Scientist: The target is the putative mRNA interferase YoeB from Mucilaginibacter: MEVIYRIIFYKEAQKDIEHWQKSGNKQAIKKISDIVEALQRNPYSKSPGDPEKLKYTDGYSRRIDRKNRITYEINDMAKEVIIFSMRGHYDDK

The starting nanobody, numbered sequentially along its chain, is: EVQLVESGGGLVQAGGSLRLSCVASGIIRSLKFMAWYRQPPGNERDWVATIFLEDTFYADSVKGRFTVSRDNAKNTLYLQMNSLEPEDTATYYCWDFHSTIWGQGTLVTVSS

Modelled complex:
């Protein structure tokens, strides 16, 4: 019996998907799809993307590549994962 | 093993419409992460459109004219192409992100 979370892409994350498609970076695109599929099944899983809890929010990130991460929050009551962005490395200093 | 088979290409006059189909078979059970690409004669493949879970995305050159959709019961991805222009002439391919496989392509020729 699979546990499925609904994935919600906020506006910035939607623009980021379009950016990745236009870039032609197929490796990043595949990584994003692997992460999103993992979030659907278990947003607390330990792979892929080296998940981290963020210092300043109740959110998390997972690595797309050396320069880019996916940032998201988990709503366990609603069984939803909200993805805020998929570009850049947030500087939490 | 996953296979992708495109169909629906042909010759159409400028301003016309076509609908392309991509039938997926094998172990692929849903069309969560799929894209359409096209290869104009003598050129590289260009991104056209993407379906990503419940969202769709389009290259600037086709926005407002092309629509991607899927029918999971038929395991089929569609590309509805309206207001076709000669510059849309290409072999059209579907692509699956997960398996990273390509279909064999279907040729679309748009005459002026």
């Amino acid at each position: 019996m699979e546990v499925i979370y609904r994935i919600i892409f906020y506006k910035e994350a939607q623009k980021d998907i379009e950016h990745w498609q236009k870039s032609g970076n197929k490796q990043a695109i595949k990584k994003i799809s692997d992460i999103v599929e993992a979030l659907q099944r278990n947003p607390y899983s330990k792979s892929p993307g080296d998940p981290e809890k963020l210092k300043y929010t109740d959110g998390y990130s997972r690595r797309i590549d050396r320069k880019n991460r996916i940032t998201y929050e988990i709503n366990d009551m609603a069984k939803e994962v909200i993805i805020f962005s998929m570009r850049g490395h947030y500087d939490d200093k | 093993e996953v296979q992708l088979v495109e169909s629906g290409g042909g010759l159409v006059q400028a301003g016309g419409s076509l609908r392309l189909s991509c039938v997926a078979s094998g172990i692929i059970r849903s069309l969560k992460f799929m894209a359409w690409y096209r290869q104009p004669p003598g050129n590289e493949r260009d991104w056209v459109a993407t379906i990503f879970l419940e969202d769709t995305f389009y290259a600037d050159s086709v926005k407002g004219r092309f629509t991607v959709s899927r029918d999971n019961a038929k395991n089929t991805l569609y590309l509805q192409m309206n207001s076709l222009e000669p510059e849309d002439t290409a072999t059209y391919y579907c692509w699956d992100f997960h398996s990273t496989i390509w279909g064999q392509g279907t040729l679309v020729t748009v005459s002026s």

All structures and binding outcomes here come from computation, not measurement.

What does Phe52→Leu in the binder's CDR2 do?

Colleague: It ranks better and becomes the template. Phe52 lies against the target's Phe9, Ile17, Ile32, Ser33 and Val36, while leucine keeps only Phe9. Lost contacts don't explain a gain, though a smaller side chain may fit this largely hydrophobic patch more easily.

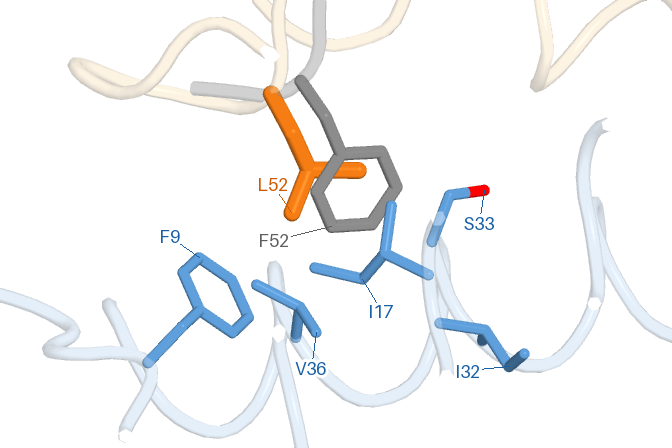
Phe52→Leu beside target Phe9, Ile17, Ile32, Ser33 and Val36, with the old side chain gray, the new one orange and target residues blue. These views use one predicted model apiece and draw its polar contacts as dashes; some don't hold up in repeat predictions, and the text doesn't count them.

Scientist: And Leu53→His with Phe57→Leu, both in CDR2?

Colleague: Predicted affinity is far lower, with no reliable binding pose. In the template, Leu53 touches the target's Ile7, Val36 and Gln40, and Phe57 covers its Gln14 and Ile17. Either added polarity or the missing ring could be responsible.

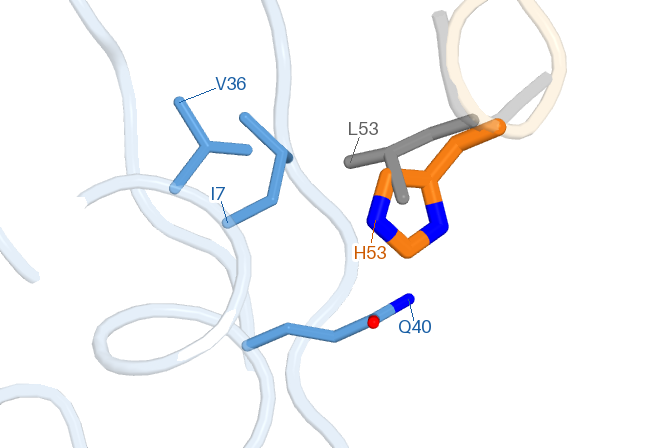
Leu53→His, overlaid on the template's pose, near target Ile7, Val36 and Gln40.

Scientist: What about Leu52→Ile with Trp95→Leu in CDR3?

Colleague: This variant ranks better, so both substitutions carry forward. Ile52 keeps the target's Phe9 and adds Ile17, perhaps because its branching suits the patch. Leu95 gives up tryptophan's contacts with target Lys26 and Ile29. Elsewhere, binder Thr100 gains a backbone hydrogen bond with Lys26, while binder Tyr37 loses a hydrogen bond to target Gln21. Neither substitution can take sole credit.

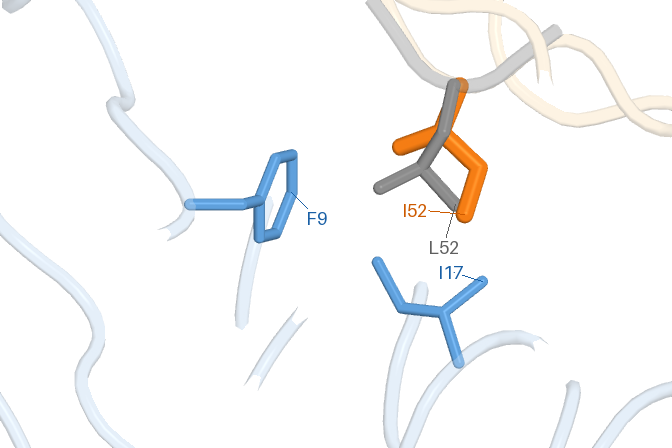
Leu52→Ile beside target Phe9 and Ile17.

Scientist: How about Phe33→Trp in CDR1 with Thr100→Asn in CDR3?

Colleague: It ranks worse. Phe33 rests on the target's helix at Ser33, Val36 and Glu37. Tryptophan reaches target Ile32 too and hydrogen-bonds to Glu37, but Asn100 loses threonine's hold on target Lys26 and Lys30. The binder shifts, gaining contact with target Phe9 while its framework Trp47 leaves target Gln21 and Lys22. The new contacts apparently don't repay the losses.

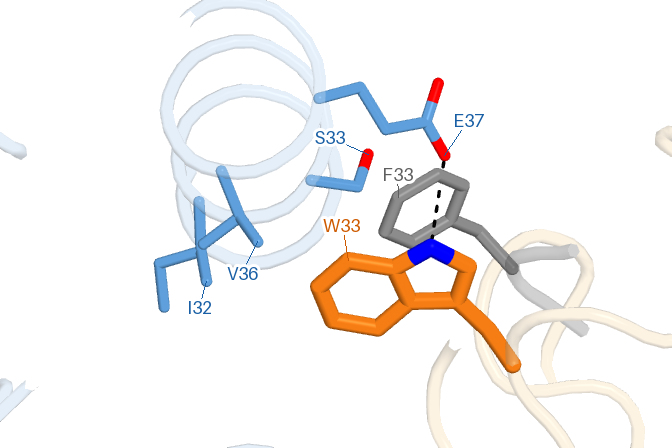
Phe33→Trp beside target Ile32, Ser33, Val36 and Glu37.

Scientist: What happens with Ala35→Pro in CDR1 and Phe57→Arg?

Colleague: The variant ranks far worse and cannot be placed confidently. Ala35 only grazes the target's Gln21, but proline could distort the binder's backbone. Arginine, meanwhile, puts a charge where a ring covers target Gln14 and Ile17. Either might do the damage.

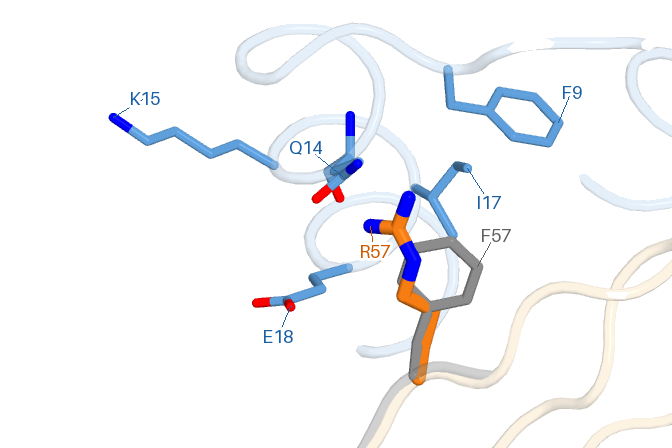
Phe57→Arg, overlaid on the template's pose, near target Phe9, Gln14, Lys15, Ile17 and Glu18.

Scientist: And His98→Glu in CDR3?

Colleague: Predicted affinity falls sharply, and no dependable pose emerges. In the template, His98 hydrogen-bonds to the target's Ser33, Asp34 and Glu37. Glutamate probably cannot donate those bonds and is repelled by the acidic side chains.

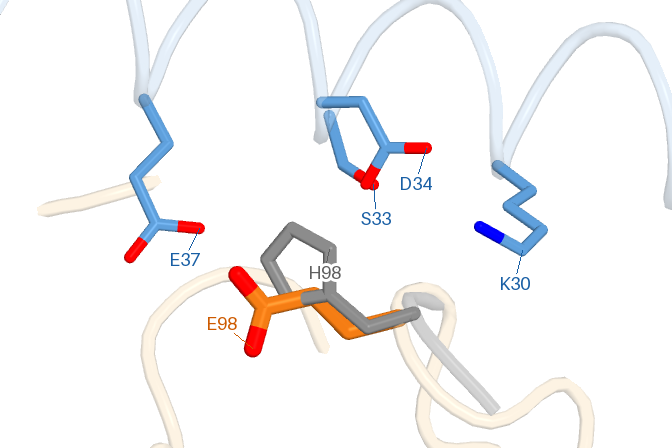
His98→Glu, overlaid on the template's pose, near target Lys30, Ser33, Asp34 and Glu37.

Scientist: What does Lys32→Tyr in CDR1 do?

Colleague: The ranking is about the same, so the template stays. Lysine only brushes the target's Gln40 at this stage, and tyrosine finds no lasting partner, suggesting the position contributes little.

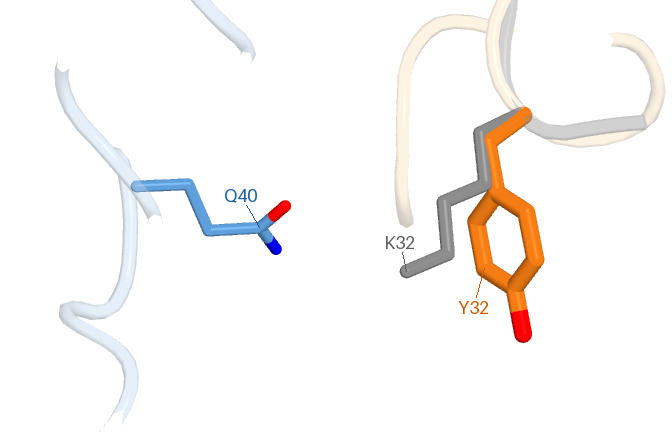
Lys32→Tyr near target Gln40.

Scientist: And Arg29→Tyr in CDR1 with Phe57→Asp?

Colleague: That ranks far worse, without a trustworthy pose. Tyrosine cannot reproduce Arg29's salt bridge to the target's Glu37. Aspartate replaces the ring on target Gln14 and Ile17 with a negative charge near target Glu18. Both are plausible costs.

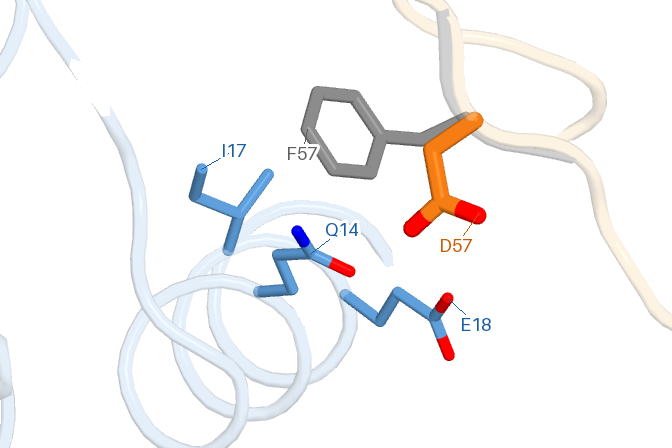
Phe57→Asp, overlaid on the template's pose, near target Gln14, Ile17 and Glu18.

Scientist: How does Tyr58→Arg in CDR2 fare?

Colleague: Predicted affinity is essentially unchanged, and tyrosine stays. Both side chains merely skim the target's Glu18, and arginine forms no salt bridge with it.

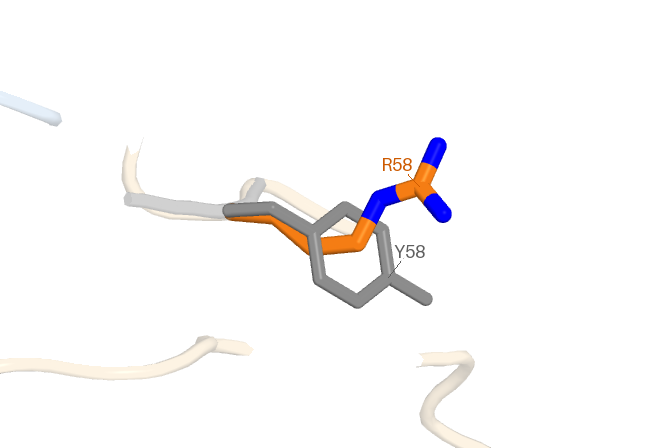
Tyr58→Arg, with no target residue close enough to draw.

Scientist: What about Phe33→Asp?

Colleague: It ranks far worse. Aspartate abandons the target's Ser33, Val36 and Glu37 and touches Gln40 instead. The pose moves, separating binder Ile52 from target Phe9 and binder His98 from target Ser33. A short, negative side chain seems ill suited to covering a valine beside a glutamate.

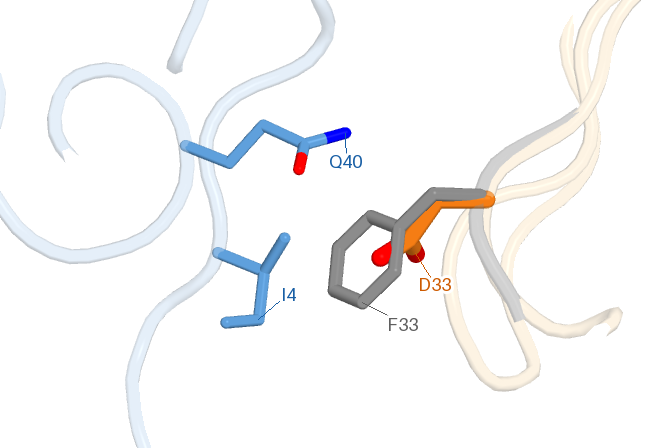
Phe33→Asp near target Ile4 and Gln40, with the old binder overlaid on the new pose.

Scientist: And Phe33→Tyr with Phe97→Tyr in CDR3?

Colleague: Predicted affinity is much lower, and the binder's placement becomes uncertain. Phe33 normally covers the target's Ser33, Val36 and Glu37, and Phe97 its Gln21, Ile29 and Ser33. Each substitution only adds a hydroxyl, so at least one site may lack room or a partner for it.

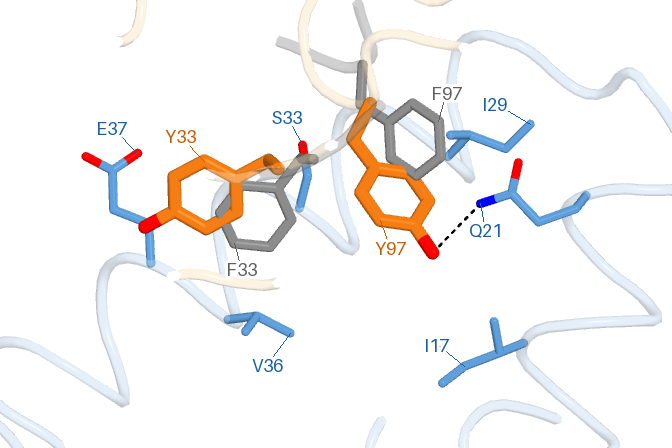
Phe97→Tyr and Phe33→Tyr among target Ile17, Gln21, Ile29, Ser33, Val36 and Glu37.

Scientist: What comes of Arg29→Lys with Phe33→Leu?

Colleague: The pair ranks far worse. Lysine keeps the charge but loses the salt bridge to target Glu37, and leucine touches target Ser33 and Glu37 but misses Val36. Binder Tyr37 gains a hydrogen bond to target Gln21, while CDR3 loses contacts with target Asp34 and Lys26. Shape and reach may matter at either substituted position.

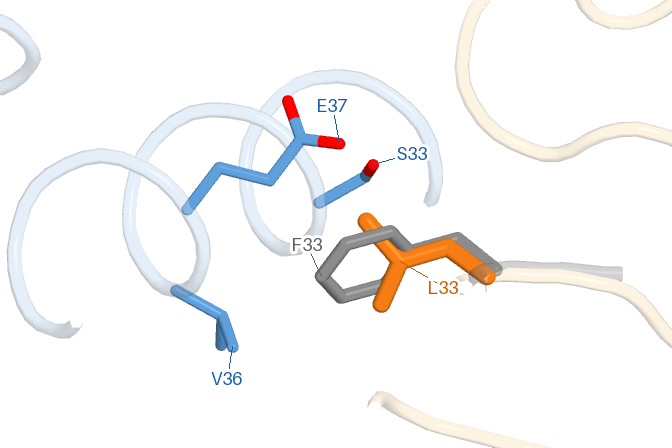
Phe33→Leu beside target Ser33, Val36 and Glu37.

Scientist: And Phe97→Arg with Thr100→Tyr?

Colleague: This variant ranks much worse, with no convincing pose. Arginine brings charge to the hydrophobic contact with target Ile29. Tyrosine adds bulk where Thr100 nestles against target Lys26 and Lys30. Their effects can't be separated.

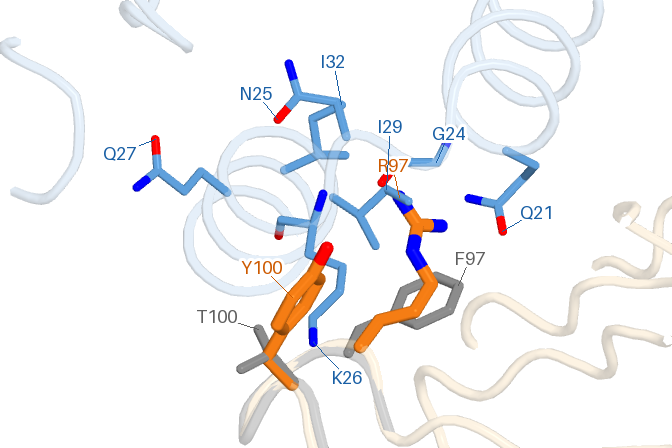
Phe97→Arg and Thr100→Tyr, overlaid on the template's pose, near target Gln21, Gly24, Asn25, Lys26, Gln27, Ile29 and Ile32.

Scientist: How about Tyr58→Asp?

Colleague: The ranking hardly moves, and the template stands. Aspartate, like tyrosine, only grazes the target's Glu18. Since either charge is tolerated, this position appears peripheral.

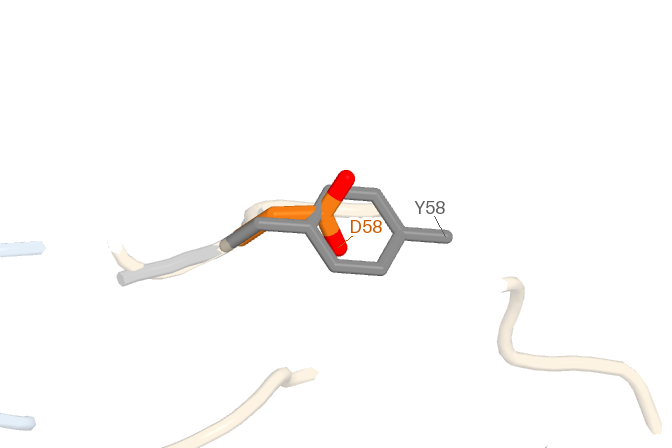
Tyr58→Asp, with no target residue near enough to show.

Scientist: What does Phe97→Met do?

Colleague: Predicted affinity is higher, making this the template. Methionine keeps the target's Ile29 and Ser33 but releases Gln21, which gains a hydrogen bond from binder Tyr37. That accompanies the loss of binder His98's packing against target Asp34 and binder Thr100's backbone bond with target Lys26. A slimmer, flexible hydrophobic side chain may simply fit better here.

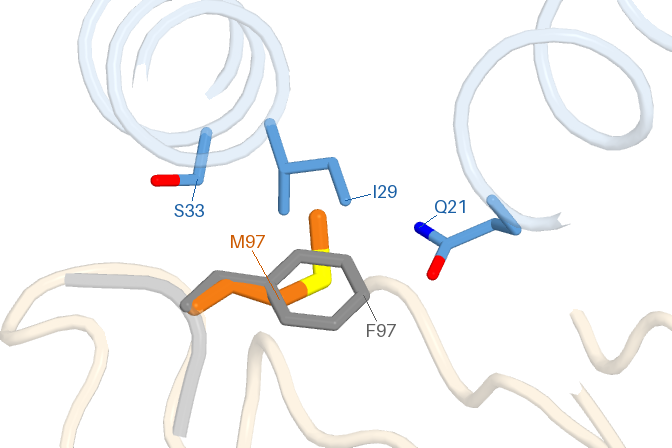
Phe97→Met beside target Gln21, Ile29 and Ser33.

Scientist: And Leu53→Ala?

Colleague: It ranks about level, so leucine stays. Alanine keeps the target's Ile7 but loses Gln40. Binder Ile52 trades target Ile17 for Val36, and binder Phe57 picks up target Phe9, so the neighbours may compensate.

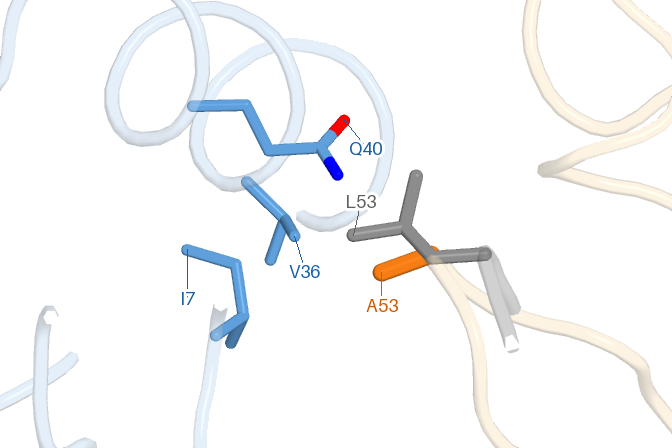
Leu53→Ala near target Ile7, Val36 and Gln40.

Scientist: Which design is best overall?

Colleague: The one carrying Phe52→Ile, Trp95→Leu and Phe97→Met. It ranks far better than the start and has a confidently predicted interface: EVQLVESGGGLVQAGGSLRLSCVASGIIRSLKFMAWYRQPPGNERDWVATIILEDTFYADSVKGRFTVSRDNAKNTLYLQMNSLEPEDTATYYCLDMHSTIWGQGTLVTVSS

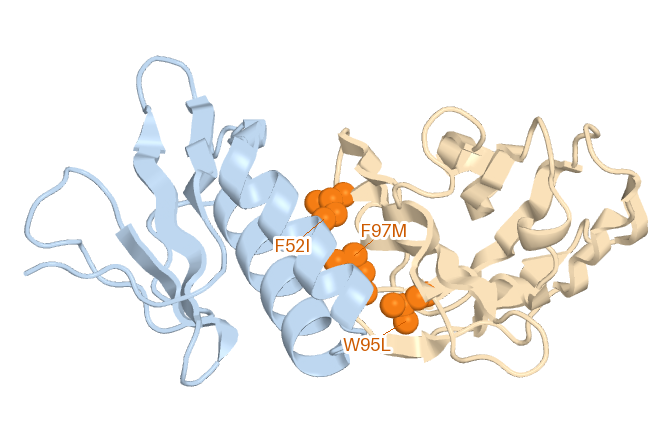
The final complex, with the target pale blue, the binder pale orange and side chains that differ from the start as orange spheres.

Scientist: So what does this target want from a binder?

Colleague: The predictions favor well-fitted hydrophobic side chains over sheer bulk: a branched aliphatic residue at binder position 52 against the target's Phe9 and Ile17, methionine at 97 against its Ile29 and Ser33, and phenylalanine at 33 over its Val36. They also favor keeping binder Phe57 against target Gln14 and Ile17, and binder Thr100 against target Lys26 and Lys30, although those positions only change alongside others.

For polar contacts, the modelled binder uses His98 to hydrogen-bond with target Ser33, Asp34 and Glu37, and Tyr37 and Thr50 to hold target Gln21, with binder Trp47 packed alongside. Binder positions 32 and 58 tolerate the changes tried, and 53 accepts alanine.

The clearest thing to avoid is negative charge at binder positions 33 or 98, facing the target's acidic helix. Paired substitutions also suggest caution over charge at 57 or 97, hydroxyls on the rings at 33 and 97, proline at 35 and replacing the binder's Arg29.